User: How does a small helical protein grip a surface that mixes exposed aromatic rings, charged side chains and backbone groups that would otherwise bond to water? My target is a DUF4286 domain-containing protein from Niabella, and I have a 93-residue minibinder.

Target: MKPAFIWNVTTKVAPEIHKNWLAWLKEVHIPAYLATGCFYDALVLKLLGQEEEDGFTYAVQFYARSVTDYKVFAEQHYPALHMNMMATWGADCYGFESALEVVN

Starting binder: YNYEAAIERVKEELKGYPKAMRLLNMIQRLVRRFVREADPSTPEVQRVGKRAQELLEELEEKLKNGEFKSEVEILFFINKIIGLVIRYLVENQ

Backbone model:
């Protein structure tokens, strides 16, 4: 099913925590996002062509069925989920988020 | 803008915060790449550079004034600076 909206989280992850971060992402973080009911799937992508001296860059794309689902997420769930990632990994991962509307 | 001087001043305020110091060293590497690769005549580059300098100076001031309650709050602020720079670098690859 093609999403109407994608919440994209780009994260650079330090080499020393990389394996643990990927396991945490799959076992804890993505399930927590899906449990909000605002997203129905996630895709994990490694960005190529990035400088990797200090870590690896991943895009985690969360698929929403509607802009309304994203707005509920942003208002009611995002602060806690972001804080949990910062509390768990704060010095060892960093990045930015993009709200993406699917236009095809 | 003199990002190196601003970063060094912030480092003096981060003694005792090893996680925040490590992220600041990351900012230093990202800013050096930004300066090396970005065309300074471009309005977006000027805007990103100005904002990065402003955030570094704000961070220094807040640290000096004891405005952070914990290292996690410092990490959150530093992440704002990192996100600004790394977004530009990723989007302009």
């Amino acid at each position: 099913m093609k999403p109407a909206f994608i919440w994209n989280v780009t994260t650079k992850v330090a080499p020393e925590i990389h394996k643990n971060w990927l396991a945490w992402l799959k076992e804890v973080h993505i399930p927590a996002y899906l449990a909000t009911g605002c997203f129905y799937d996630a895709l994990v992508l490694k960005l190529l062509g990035q400088e990797e001296e200090d870590g690896f860059t991943y895009a985690v794309q969360f698929y929403a069925r509607s802009v309304t689902d994203y707005k509920v997420f942003a208002e009611q769930h995002y602060p806690a989920l972001h804080m949990n990632m910062m509390a768990t990994w704060g010095a060892d991962c960093y990045g930015f988020e993009s709200a993406l509307e699917v236009v095809n | 803008y003199n990002y190196e001087a601003a970063i060094e001043r912030v480092k003096e305020e981060l003694k005792g915060y090893p996680k925040a110091m490590r992220l600041l060293n990351m900012i230093q590497r990202l800013v050096r790449r930004f300066v090396r690769e970005a065309d300074p005549s471009t309005p977006e580059v000027q805007r990103v550079g100005k904002r990065a300098q402003e955030l570094l100076e704000e961070l220094e001031e807040k640290l000096k004034n004891g405005e952070f309650k914990s290292e996690v709050e410092i990490l959150f602020f530093i992440n704002k600076i990192i996100g600004l720079v790394i977004r530009y670098l990723v989007e302009n690859q």

Expert: In general, it has to cover nonpolar surface snugly while giving partners to the polar groups it buries. All structures and binding outcomes here are computed predictions, not experimental measurements.

User: The starting binder is the current lead. Is the L75I/F76L mutant, in its helix 4, predicted to bind more strongly?

Expert: The starting binder has no reliable placement on the target, so the contacts of L75 and F76 are unknown. No, the mutant is predicted to bind more weakly. Its placement is also uncertain, and the effects of moving a branch and removing a ring cannot be separated.

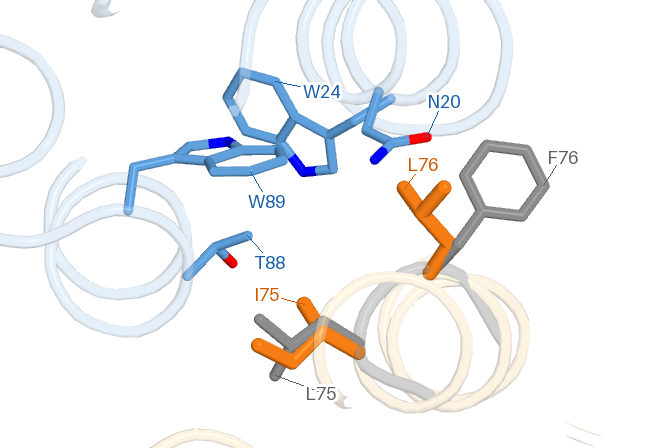
Binder L75I/F76L with target N20, W24, T88 and W89, the old binder overlaid on the new pose, with old side chains gray, new ones orange and target residues blue. These views use one predicted model apiece and draw its polar contacts as dashes; a bond that most other predictions lack is treated as absent in the text.

User: Will the target be bound less tightly after R22P, in helix 2?

Expert: Binder R22 has no assignable partner. Yes, less tightly, by prediction. The binding mode stays unresolved, though proline lacks a backbone NH and may disturb the helix.

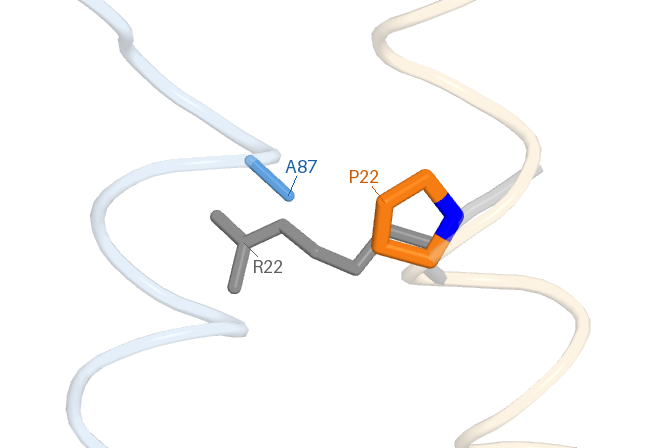
Binder R22P in overlay, with target A87.

User: R22K: keep or toss, binding-wise?

Expert: This replaces the same unplaced arginine. Toss; predicted binding worsens. Lysine preserves the charge, and there is no trustworthy pose to explain the loss.

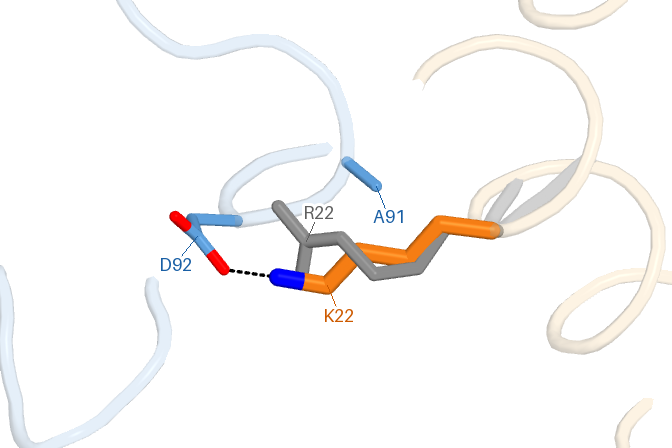
Binder R22K in overlay, with target A91 and D92.

User: Would you expect N79G/I82A to destabilise the complex?

Expert: Both sit in binder helix 4, with unknown contacts. Yes, the modelled complex is likely destabilised. Docking remains uncertain. Glycine could loosen the helix, but neither change can be blamed alone.

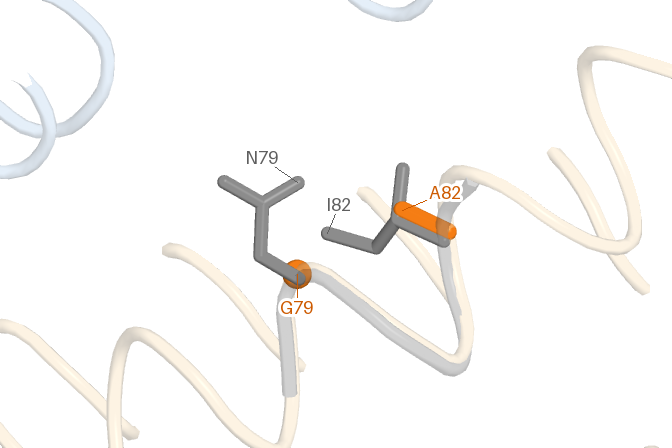
Binder N79G/I82A in overlay, with no target residue near enough to draw.

User: Quick sanity check on R29K/R87H: gain, loss, or wash?

Expert: Binder R29 is in helix 2 and R87 in helix 4, neither with established partners. A predicted loss. Two guanidinium groups are gone, but without a dependable pose the cause stays open.

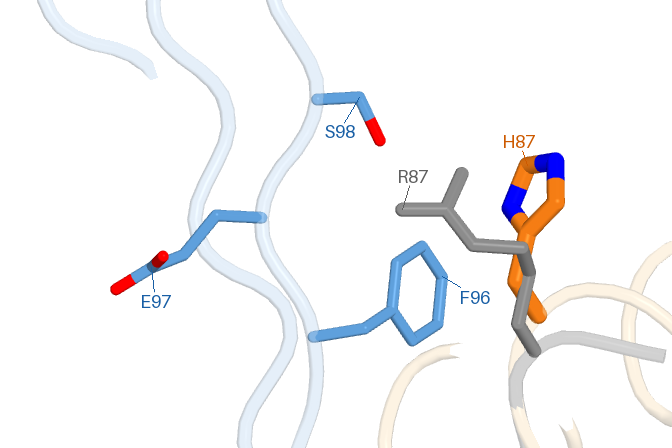
Binder R87H with target F96, E97 and S98.

User: Choose one label for R33M/R87H: beneficial, detrimental, or neutral.

Expert: The contacts of binder R33, in helix 2, are as uncertain as those of R87. Detrimental, as computed. No clear pose emerges. R87H is shared with the previous mutant, but neither isolates it.

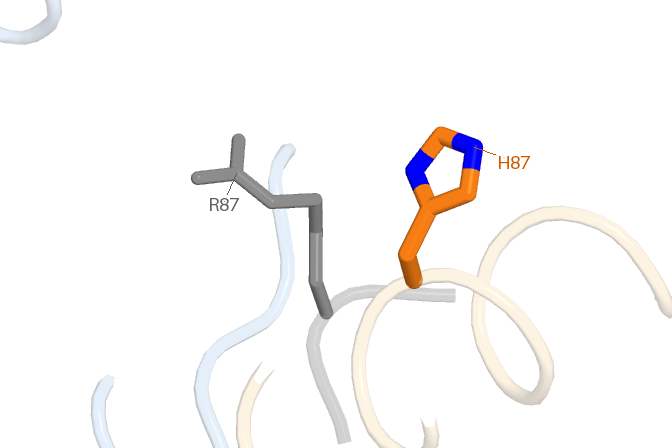
Binder R87H in overlay, with no target residue within drawing range.

User: Is N79D predicted to bind the target more strongly?

Expert: What binder N79 touches is unknown. No, binding appears weaker in the prediction. A neutral amide becomes a charged group that cannot donate hydrogen bonds, though the unsettled pose cannot show whether that matters.

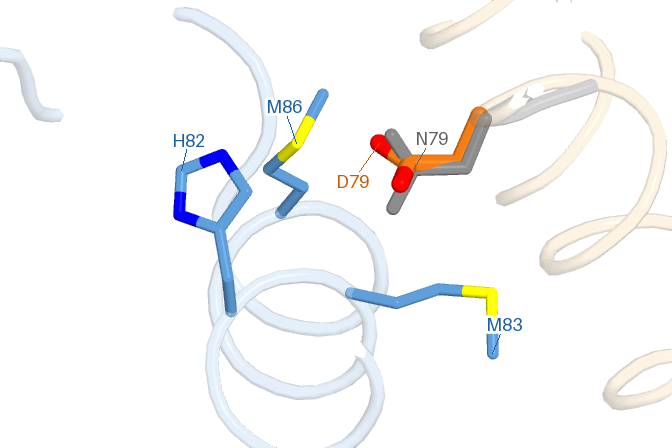
Binder N79D in overlay, with target H82, M83 and M86.

User: Will the target be bound less tightly after R87G?

Expert: Binder R87 still has no known partner. Yes, looser binding is expected. The mutant cannot be placed reliably either; losing a long side chain and making the helix more flexible could both contribute. The starting binder remains the current lead.

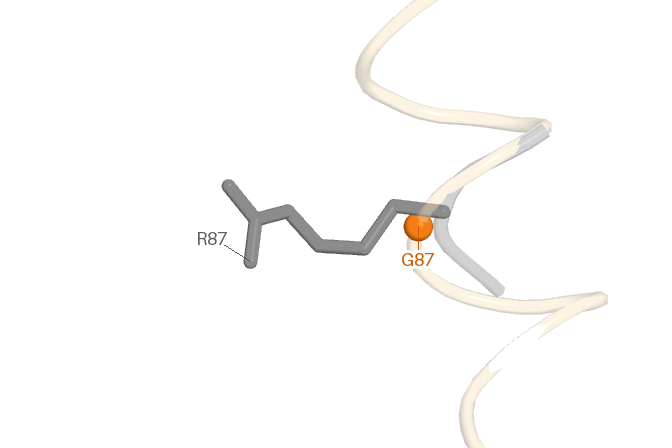
Binder R87G in overlay, with no target residue close enough to show.

User: I86F: keep or toss?

Expert: Binder I86 sits in helix 4, its contacts undefined. Keep; predicted binding improves greatly, and this becomes the current lead. The binder now adopts a well-defined pose, with F86 against target K12, Y94, G95 and F96. The broad ring probably covers this patch better than isoleucine, since glycine leaves room beside the two aromatics and the lysine's hydrocarbon stem.

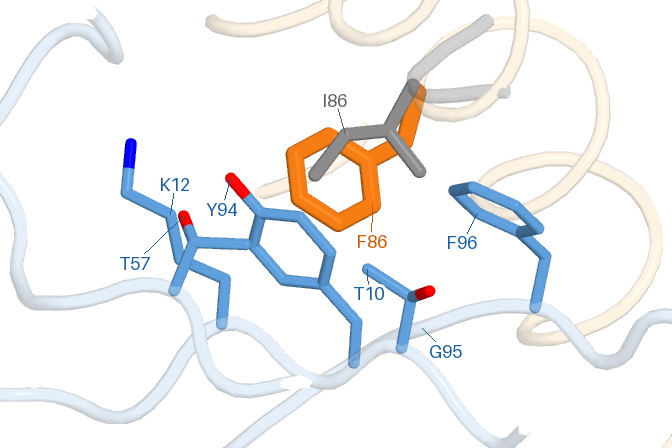
Binder I86F with target K12, Y94, G95 and F96.

User: Would you expect N79S to destabilise the complex?

Expert: In the current lead, N79 rests against target M86. Yes, a less stable complex is predicted. Serine retains that contact and hydrogen-bonds to target H82. Binder L23 replaces K19 against target A91, but binder R22 and R87 lose hydrogen bonds to the target's A91 backbone and S98, respectively. The shorter side chain may shift how the binder sits, costing more than it gains.

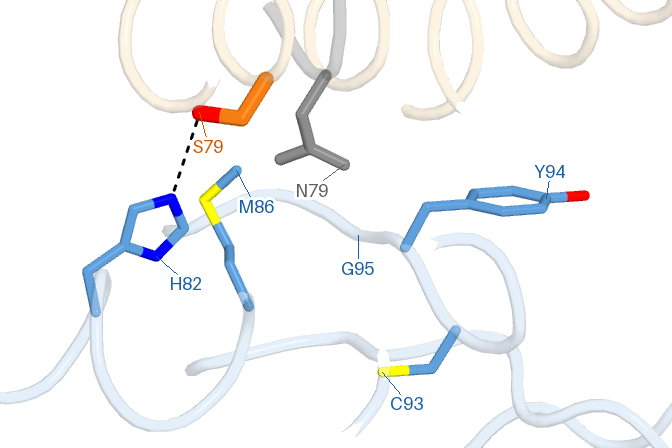
Binder N79S with target H82, M86, C93, Y94 and G95.

User: Quick check on F86L: gain, loss, or wash?

Expert: Binder F86 covers target K12, Y94, G95 and F96. A computed loss. Leucine no longer reaches G95, although binder L23 meets target A91 and binder N79 bonds to the target's G95 backbone. A branched aliphatic group probably fills the patch less well than a flat ring.

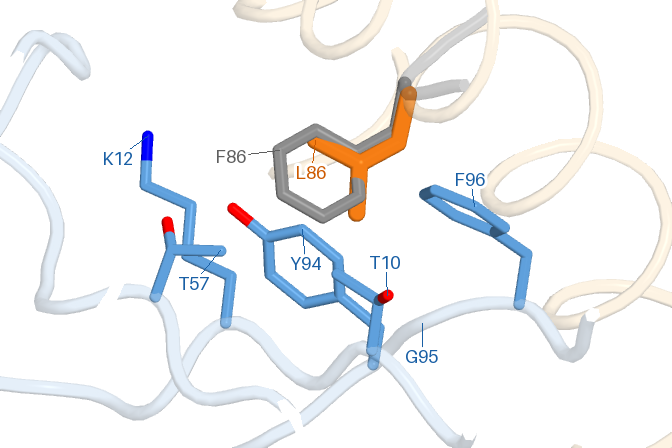
Binder F86L with target K12, Y94, G95 and F96.

User: Is V90N beneficial, detrimental, or neutral?

Expert: Binder V90, in helix 4, touches target Q50 and F96. Detrimental, by prediction. Asparagine keeps only F96. Elsewhere, binder L75, F86 and Q93 gain contacts with target G90, T10 and Q50, respectively. The likely cost is stripping water from a polar amide beside a nonpolar ring.

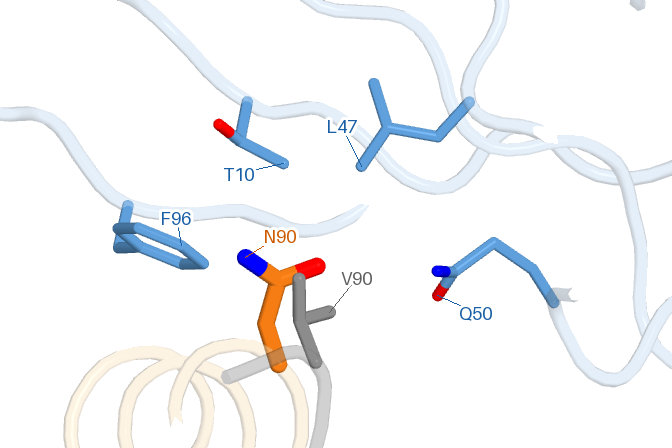
Binder V90N with target T10, L47, Q50 and F96.

User: Is K19Y/F86W predicted to bind more strongly?

Expert: Binder K19, in helix 2, leans on target A91, while F86 occupies the patch around target G95. No, it is predicted to bind far more weakly. The defined pose disappears. Tryptophan may be too bulky for the patch, but this mutant alone cannot apportion blame.

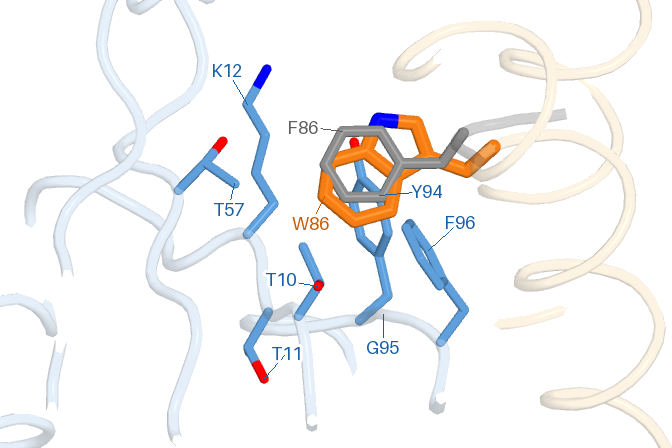
Binder F86W with target T10, K12, T57, Y94, G95 and F96.

User: Will the target be bound less tightly after I82F?

Expert: Binder I82 lies against target Y94. No, more tightly in the model, so I82F joins I86F in the current lead. The new ring makes no consistent target contact. Binder L23 gains target A91 and Y94, and binder M26 gains target A14, while binder R22 and V90 let go of target A91 and Q50, respectively. The benefit may be indirect, through a resettling of helix 2.

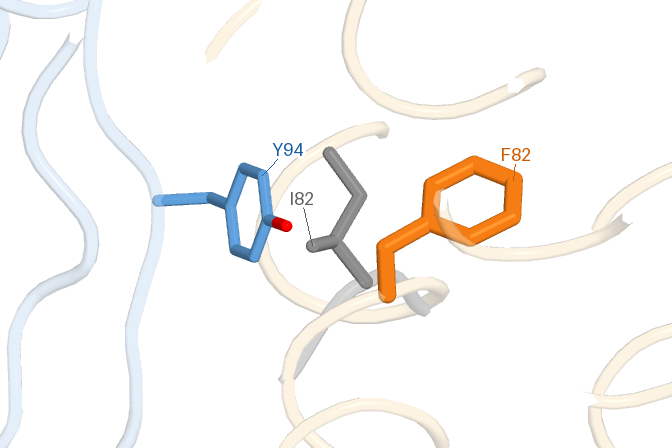
Binder I82F with target Y94.

User: M26R/F76D: keep or toss, binding-wise?

Expert: Binder M26, in helix 2, touches target K12, A14, D92 and Y94; binder F76 touches target H82, M83 and M86. Keep; modelled binding improves, and both changes enter the current lead. R26 stays against target A14 and Y94, forms a salt bridge with E16 and hydrogen-bonds to the D54 backbone. D76 hydrogen-bonds to target H82 and still meets both methionines, while binder V72 gains target M86. Well-matched polar groups plausibly help, though either change could carry the gain.

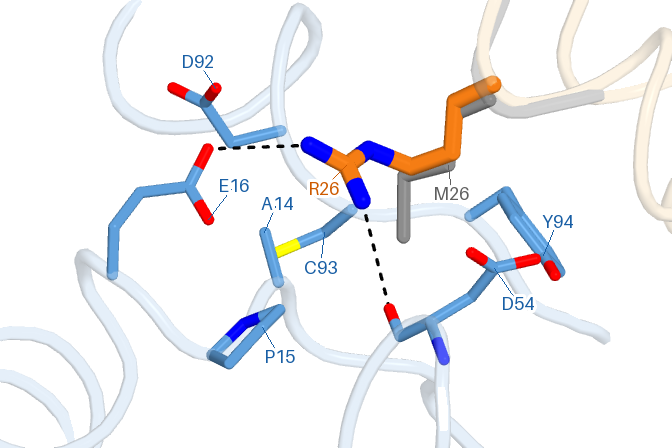
Binder M26R with target A14, E16, D54, D92 and Y94.

User: Would you expect R33K to destabilise the complex?

Expert: Binder R33 sits near target K12, another positive charge. No, predicted stability stays about the same, and the current lead keeps R33. Lysine forms a salt bridge with target E51, but such pairs may earn little where water competes for both charges.

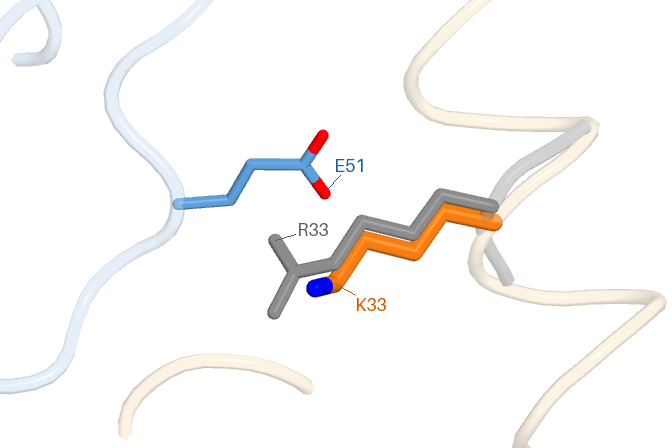
Binder R33K with target E51.

User: Quick sanity check on K19Y/L23S: gain, loss, or wash?

Expert: Both of these helix 2 residues contact target A91. A predicted wash, so neither change is kept. Y19 holds that contact, while S23 only grazes target G90 and A91. Binder R26 bonds to the target's D92 backbone, and target Y94 gains binder F82 but loses binder I27 and N79. These shifts may cancel. That Y19 is tolerated here casts suspicion on F86W in the earlier pair, although the backgrounds differ.

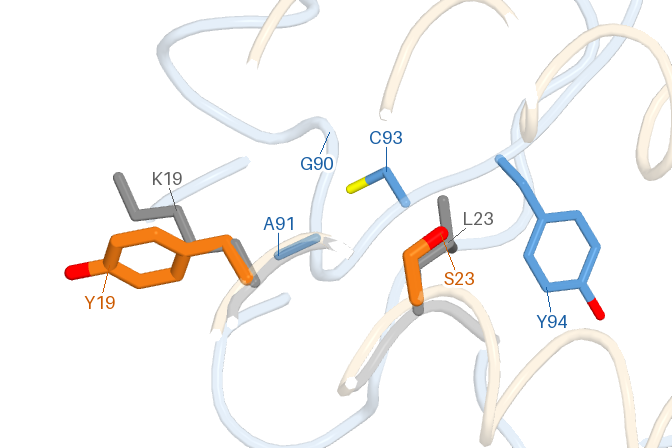
Binder K19Y/L23S with target G90, A91, C93 and Y94.

User: Choose one label for F86P: beneficial, detrimental, or neutral.

Expert: Binder F86 still spans target K12, Y94, G95 and F96. Strongly detrimental, as predicted, so the current lead stands. Proline reaches only Y94 and F96. It probably both leaves the patch underfilled and strains helix 4.

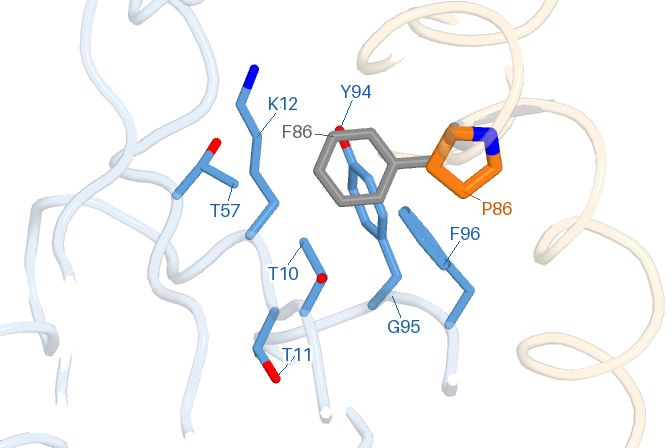
Binder F86P with target K12, Y94, G95 and F96.

User: Is F82A predicted to bind the target more strongly?

Expert: Binder F82 has no persistent target contact in the current lead. Yes, the prediction is stronger binding, and the change is kept. Alanine tucks against target Y94, and binder N79 gains a hydrogen bond to the target's C93 backbone. A small side chain may let helix 4 settle against that strand. Size alone cannot be the explanation, however, because the larger phenylalanine also outranks isoleucine.

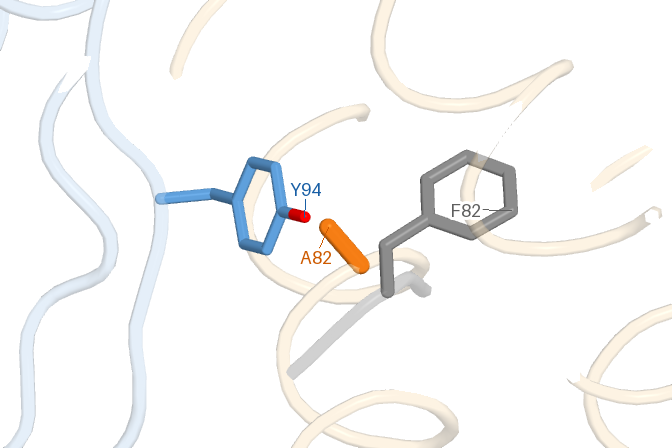
Binder F82A with target Y94.

User: Which design ranks best overall?

Expert: The one carrying M26R/F76D/I82A/I86F relative to the start. It is predicted to bind far better than the starting binder, with a confidently modelled interface.

Its sequence: YNYEAAIERVKEELKGYPKAMRLLNRIQRLVRRFVREADPSTPEVQRVGKRAQELLEELEEKLKNGEFKSEVEILDFINKIAGLVFRYLVENQ

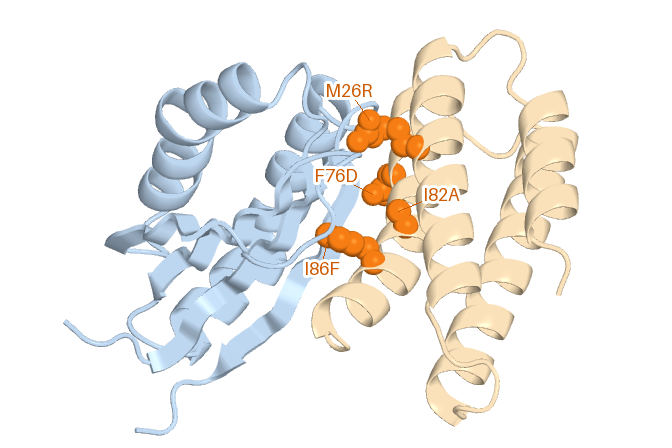
The whole final complex, with the target pale blue, the binder pale orange and the side chains of M26R/F76D/I82A/I86F as orange spheres.

User: So what does this target want from a binder?

Expert: The predictions favor two helices covering the target strand around Y94, G95 and F96. The clearest preference is phenylalanine at binder position 86, which meets those three residues plus target K12 and T57. Nonpolar side chains surround it: binder I27, L30 and a small A82 against target Y94, and binder V90 against target F96. Context may matter, since I82A paired with N79G fares worse in the starting binder.

Around that core, they favor polar groups with specific partners. Binder N79 hydrogen-bonds to the target backbone at C93 and G95, and binder R87 does so at E97. Binder R22 and R29 form salt bridges with target D92 and D54. Binder R26 and D76, supported only as a pair, bond to the target's D54 backbone and H82; the salt bridge to target E16 does not persist in the best design.

The predictions argue against leucine, isoleucine, proline and probably tryptophan at binder position 86, serine or aspartate at 79, and asparagine at 90. They also favor keeping the arginines at 22 and 87, and avoiding new prolines or glycines in the contacting helices, though much of that evidence comes from mutants whose placement is uncertain.